# Fitting a nanobody to an acidic site on a helix-turn-helix protein

A protein surface rich in carboxylates poses a chemical problem. Its charged groups are well solvated, so a binder must replace whatever water it displaces with suitable partners, while also fitting the nonpolar side chains between them. The site here, on a helix-turn-helix domain-containing protein from Streptomyces, has this mixed character, and the binder is a 126-residue nanobody.

Target sequence: MSIRLRTDAFRELAQTHGHLTMQQQATAAGLGIGTISRLRSGEPAGQRAVAALLTVYGVEFDDLFQVTATVPAPRKPVAV

Starting nanobody: QVQLQESGGGLVQAGGSLRLSCAASERSPLIRNVGWFRQGPGKEREFAAAIRVSNGRTYYADSVKGRFTISRDNDKNTVYLQMNSLKPDDTAVYYCAAELIFGSSDPSNPASYDYWGQGTQVTVSS

Predicted structure:
Amino acid sequence: MSIRLRTDAFRELAQTHGHLTMQQQATAAGLGIGTISRLRSGEPAGQRAVAALLTVYGVEFDDLFQVTATVPAPRKPVAV
Amino acid sequence: QVQLQESGGGLVQAGGSLRLSCAASERSPLIRNVGWFRQGPGKEREFAAAIRVSNGRTYYADSVKGRFTISRDNDKNTVYLQMNSLKPDDTAVYYCAAELIFGSSDPSNPASYDYWGQGTQVTVSS
């Protein structure tokens, strides 16, 4: 199972808070701009990112995130 | 900005049924709950039913449980209130309201709702 950002909700929520750029969004959440970029692209969210964004915007988990039952892609092969 | 438009109100005999519709002017990912509230003559506005947009969870006032059913259509822009076994006490102006995802959720509290429709009159004759 994986947690993914509801990207349309996040975009509008960030806009209403004046976080118009990914840099502003990253700064507000105490996250890296690369983390914001990956979340907005639909990549799985980690615990820290989930907690940070819920805290920044003061919303409930299912307002901003969804849980997928899809098995994550396999990990990279172990190097030979 | 979301605008809400109620329809389906009217006059109905006690024991009858009526279906109210609430159409949103646009889809908004910031809407958490859509609720129905009602205000009878000389009474405070009271909660009737609400539905959570993200997962379809429903909430009902005790006075309407088992008689009213709130639902959404497939496109998620319209919410319905099916009212069965209507009583004269159900006579009221019925308001559709939308709660945004800001702040604490309280689907039964009218103060939690940010957008309101104009209301539709429901009159139940004895």

On the target, D8, A9, E12, L13, T16, D62 and D63 lie in helices, while R6, V59 and E60 lie in loops. Nanobody numbering is sequential along the chain. Every structure and binding outcome described here comes from computation, not from experiment.

Each mutant is compared with the parent, the best design so far. All changes are in the nanobody, whose starting version has no reliably modelled position on the target.

## L30H

L30H puts a polar ring in place of a CDR1 leucine, whose contacts are unknown in the unplaced parent. The prediction is that L30H weakens binding. The mutant cannot be placed reliably either, so no contact explains the loss. L30 stays.

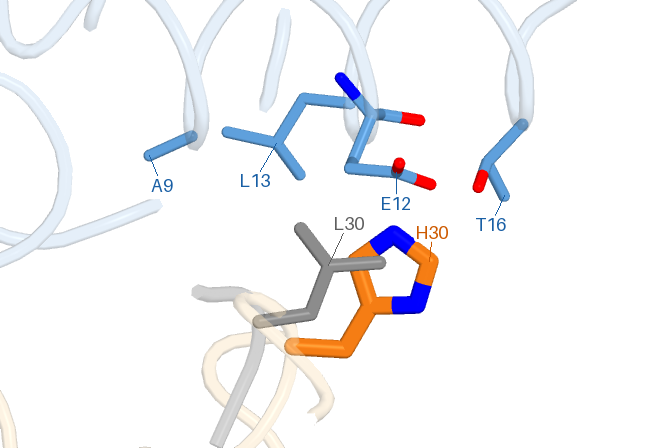
L30H is shown near target A9, E12, L13 and T16, with the old side chain gray, the new one orange and target residues blue. Here and below, any dashes link polar atoms that lie close in one sampled model; the text goes by what most predictions agree on, which may be fewer bonds.

## I101M

I101M replaces a CDR3 isoleucine, also without defined contacts, with unbranched methionine. The predicted effect on binding is positive. The nanobody now takes a definite position, with M101 against target L13, V59 and D63. A flexible nonpolar chain plausibly adapts better to this small patch. The mutant becomes the parent.

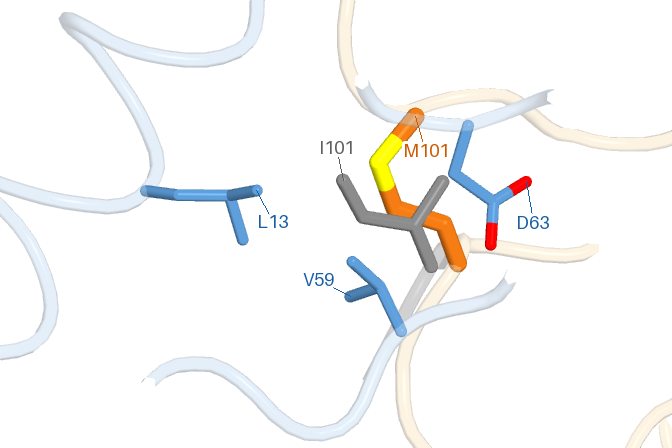
I101M is shown with target L13, V59 and D63.

## R52N

R52N removes the charge from a CDR2 arginine that forms salt bridges with target E60 and D63. Here the change sharply lowers predicted binding. The model no longer settles on a docked arrangement, probably because short, neutral asparagine cannot replace the pairing with those carboxylates. R52 is kept.

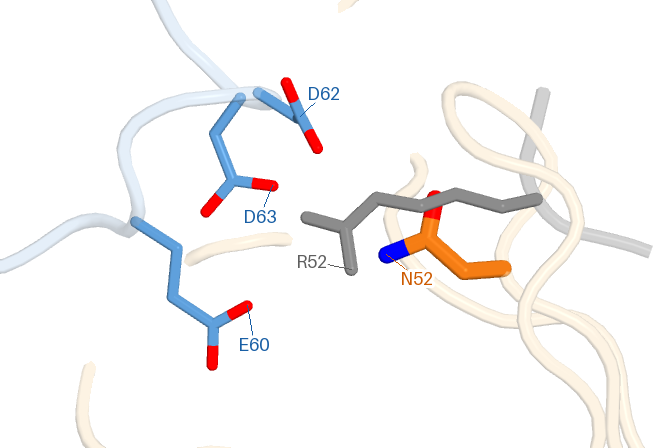
R52N is shown with target E60, D62 and D63.

## S54N

S54N enlarges a CDR2 serine that hydrogen-bonds through its backbone to target R6 and also bonds to the backbone of target D62. The expectation is that S54N strengthens binding. N54 keeps the D62 bond and rests against R6 in place of the backbone bond, while nanobody R52 gains a salt bridge to D62. The larger amide may seat the loop better beside the acidic cluster. N54 is carried forward.

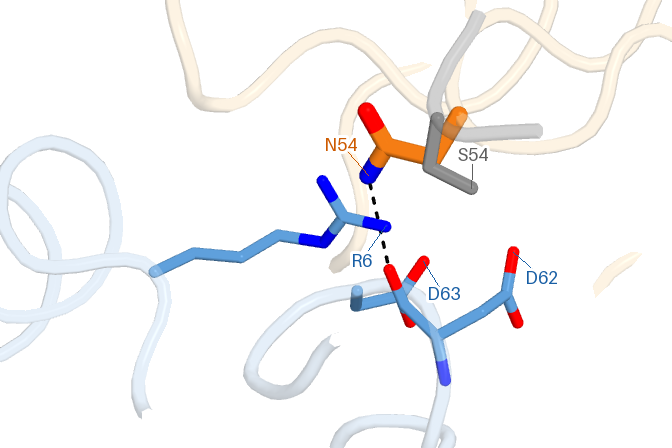
S54N is shown with target R6, D62 and D63.

## P29I/R52M/N54R

This mutant changes P29, which lies against target D8, A9 and E12 in CDR1, along with R52, paired with E60, D62 and D63, and N54, which meets R6 and D62. The computed effect on binding is strongly negative, and the placement becomes unreliable. Losing the R52 charge is a likely cause, and a new arginine near target R6 could add repulsion, but the changes cannot be separated. None is kept.

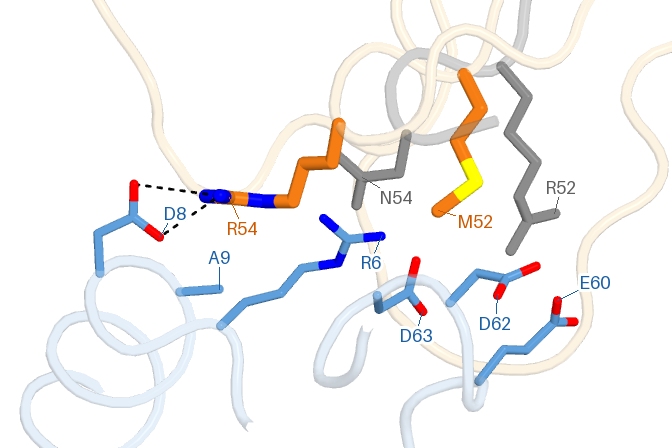
N54R and R52M are shown with target R6, D8, A9, E60, D62 and D63.

## P29A

P29A removes the proline ring that touches target D8, A9 and E12. Here predicted binding holds about steady. A29 still meets D8 and A9, and its backbone, which now has the NH that proline lacks, hydrogen-bonds to E12. Nanobody S28 also bonds to E12, but F102 loses contact with target T16. Gains and losses may cancel, and the parent keeps P29.

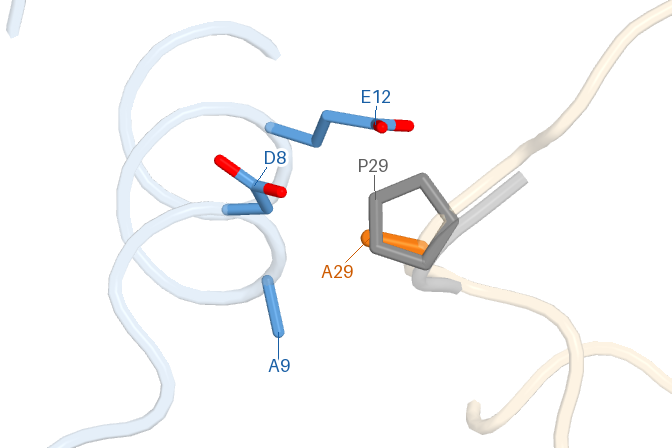
P29A is shown with target D8, A9 and E12.

## M101I

M101I returns isoleucine to the position facing target L13, V59 and D63, now with N54 present. The model suggests that it weakens binding. I101 touches the same residues, but nanobody L30 loses contact with L13. Branching near the backbone may disturb how the two loops share that leucine. M101 stays.

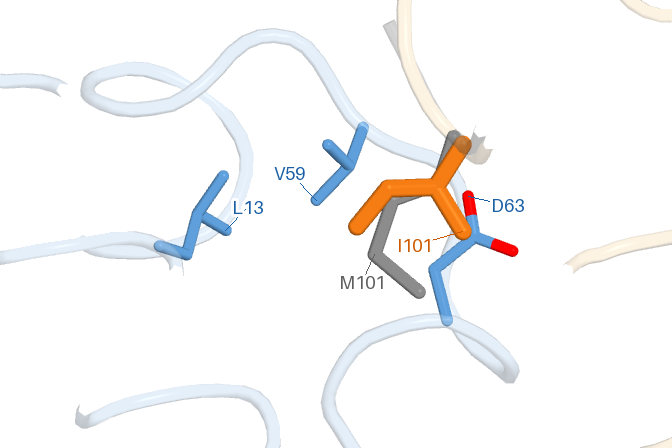
M101I is shown with target L13, V59 and D63.

## S28T/P29A/E99S

In the parent, S28 only grazes target E12, P29 lies against D8, A9 and E12, and E99 in CDR3 has no lasting target contact. The combined effect on predicted binding is positive. T28 and the A29 backbone both hydrogen-bond to E12, while S99 remains out of contact. Nanobody S105 gains a hydrogen bond to target E60, although M101 loses V59 and F102 loses T16.

Better bonding to E12 may help, as may removing a negative charge from a binder facing an acidic surface. P29A alone was neutral, so no single change can claim the gain. All three enter the parent.

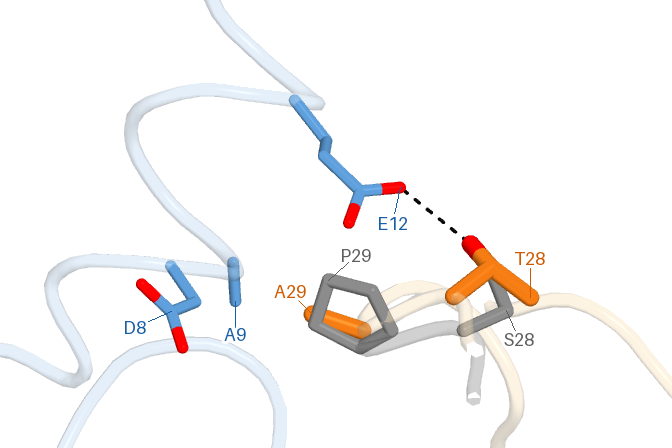
P29A and S28T are shown with target D8, A9 and E12.

## M101I in the new parent

M101I is now applied where methionine's only steady contact is target D63. Here it lowers predicted binding. Yet I101 touches L13, V59 and D63, and nanobody L30 gains contact with A9. The contacts do not explain the loss, a reminder that touching more residues need not mean fitting better. M101 is retained.

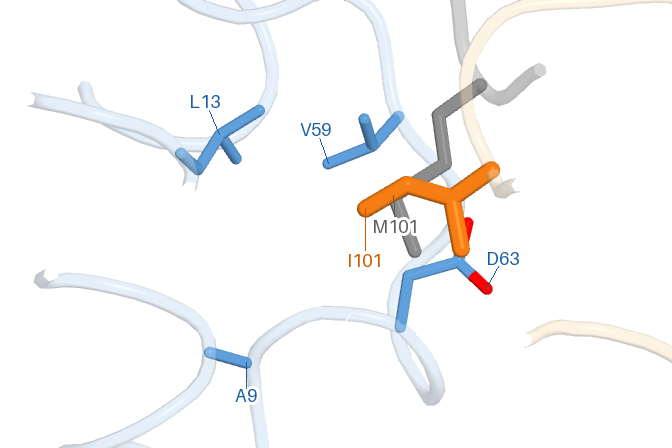
M101I is shown with target A9, L13, V59 and D63.

## N55Q

N55Q lengthens a CDR2 amide that hydrogen-bonds to target D62. The prediction is that binding is essentially unchanged. Q55 lies against D62 without that bond, suggesting that the bond contributes little or that the new contact compensates. N55 stays.

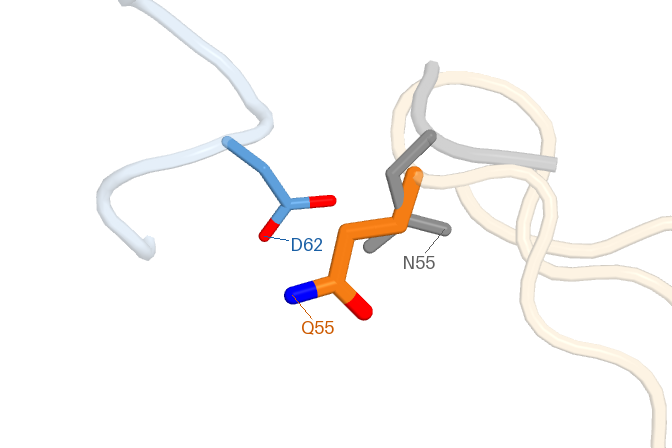
N55Q is shown with target D62.

## R52V

R52V substitutes a small nonpolar residue for the arginine that bridges target E60, D62 and D63 and rests against D62. The modelled effect on binding is negative. V52 makes no lasting target contact, presumably lacking both the reach and the charge to engage the cluster. The parent keeps R52.

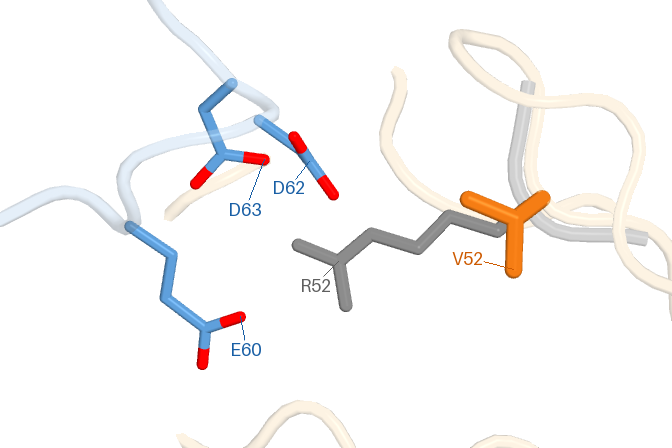
R52V is shown with target E60, D62 and D63.

## R52L

R52L puts a longer hydrocarbon in place of the same arginine, the partner of target E60, D62 and D63. Here predicted binding falls steeply. L52 also fails to engage the target, and nanobody R32 in CDR1 no longer rests against E60. Nonpolar bulk appears to be no substitute for charge, and the change is discarded.

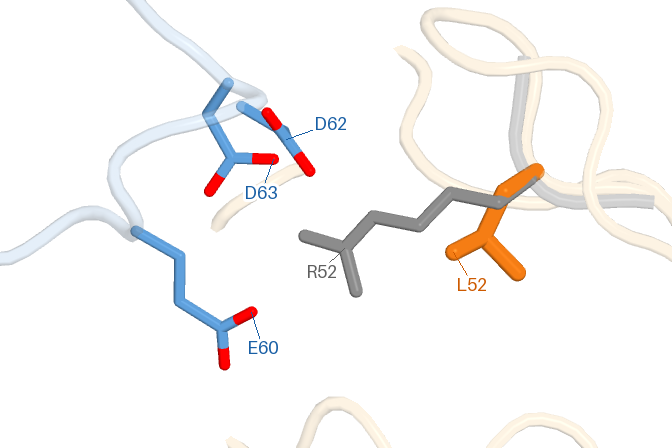
R52L is shown with target E60, D62 and D63.

## N54S/F102G/S105A

This mutant shrinks three side chains. N54 currently lies against target R6, bonds to it through the backbone and bonds to the D62 backbone. In CDR3, F102 touches L13 and S105 hydrogen-bonds to E60. The expectation is that the combination weakens binding.

S54 keeps the hydrogen bonds but loses the packing against R6. G102 only brushes G58 and V59, and A105, lacking a hydroxyl, scarcely reaches E60. The earlier gain from S54N makes its reversal a plausible contributor, though the share of each change is unknown. The parent stands.

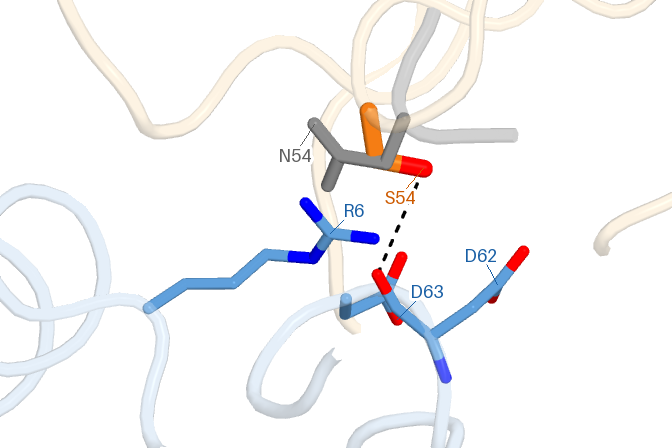
N54S is shown with target R6, D62 and D63.

## A29P

A29P restores proline where alanine touches target D8 and A9 and bonds to E12 through its backbone. The predicted effect on binding is negative. P29 touches all three but cannot donate that bond. Nanobody N55 also loses its bond to D62, while M101 regains V59. Since the two residues were about equivalent earlier, alanine's advantage seems to depend on context, perhaps on T28 or S99. A29 stays.

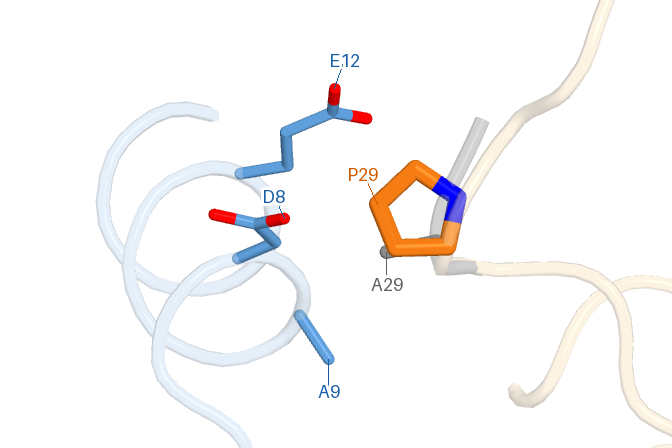
A29P is shown with target D8, A9 and E12.

## L30M/R52K/F102Y

These changes are all chemically conservative. L30 lies against target E12 and L13, R52 pairs with E60, D62 and D63, and F102 touches L13. Here the combination greatly lowers computed binding. M30 keeps the leucine's contacts and Y102 adds T16, but K52 bridges only E60 and D62. Lysine may span the cluster less well than arginine's broad guanidinium group, although the other changes could also be responsible. None is adopted.

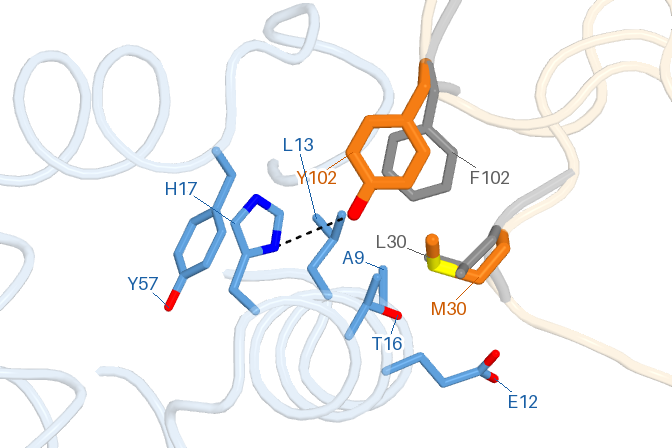
L30M and F102Y are shown with target A9, E12, L13, T16, H17 and Y57.

## F102T

F102T replaces the ring resting on target L13 with a small polar side chain. The model suggests that it strengthens binding. T102 makes only glancing contact with L13, while neighboring M101 recovers its contact with V59. Removing the ring may let CDR3 settle more comfortably. Size alone is not established as the reason, since glycine appeared here only in a combination that fared worse. T102 joins the parent.

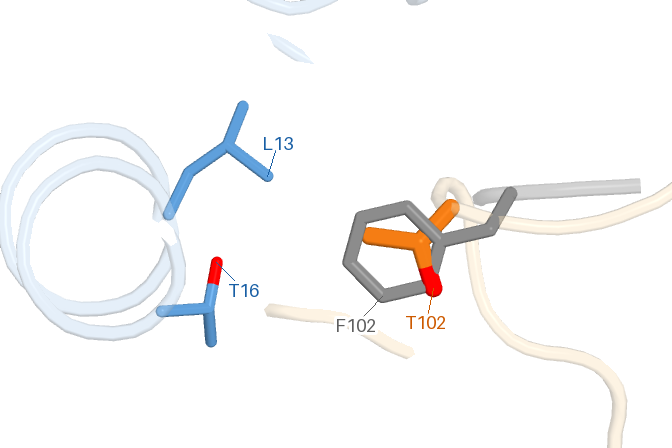
F102T is shown with target L13 and T16.

## R27E

R27E reverses the charge of a CDR1 residue with no persistent target contact. The predicted effect on binding is about neutral. E27 also stays clear of the target, so charge probably matters little this far from the interface. R27 remains.

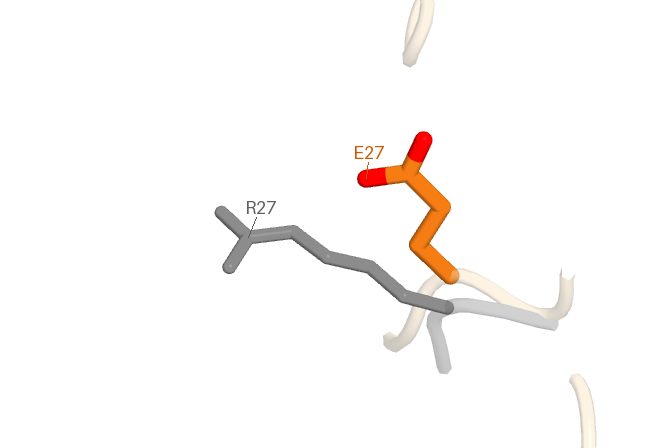
R27E is shown, with no target residue close enough to be drawn.

## The resulting design

The best design overall is the F102T mutant, which carries S28T/P29A/S54N/E99S/I101M/F102T. Its predicted binding is far better than that of the start, and its interface is modelled with confidence.

Final nanobody: QVQLQESGGGLVQAGGSLRLSCAASERTALIRNVGWFRQGPGKEREFAAAIRVNNGRTYYADSVKGRFTISRDNDKNTVYLQMNSLKPDDTAVYYCAASLMTGSSDPSNPASYDYWGQGTQVTVSS

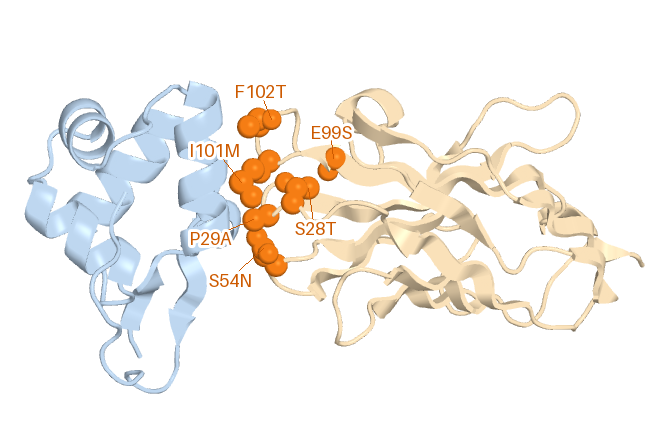
The final complex shows the target in pale blue and the nanobody in pale orange, with side chains that differ from the start as orange spheres.

## What this target wants from a binder

Above all, the predictions favor arginine at nanobody position 52, facing target E60, D62 and D63. Around it, R32 forms a salt bridge with D63, S105 hydrogen-bonds to E60, and N55 bonds to D62, though glutamine does about as well at 55. Asparagine is preferred over serine at 54, where it meets target R6 and the D62 backbone.

Along the helix bearing target E12, the favored design offers hydrogen-bond donors from T28 and the free backbone NH of A29, a pair adopted together with uncharged S99. For the nonpolar patch, the predictions favor leucine over histidine at 30, against target L13, and flexible methionine at 101, against V59 and D63. Threonine suits 102 better than phenylalanine.

The changes to avoid, on these predictions, are neutral or nonpolar residues at 52, isoleucine at 101, and proline at 29 once T28 and S99 are present. Lysine at 52 is doubtful, though it was tried only in combination.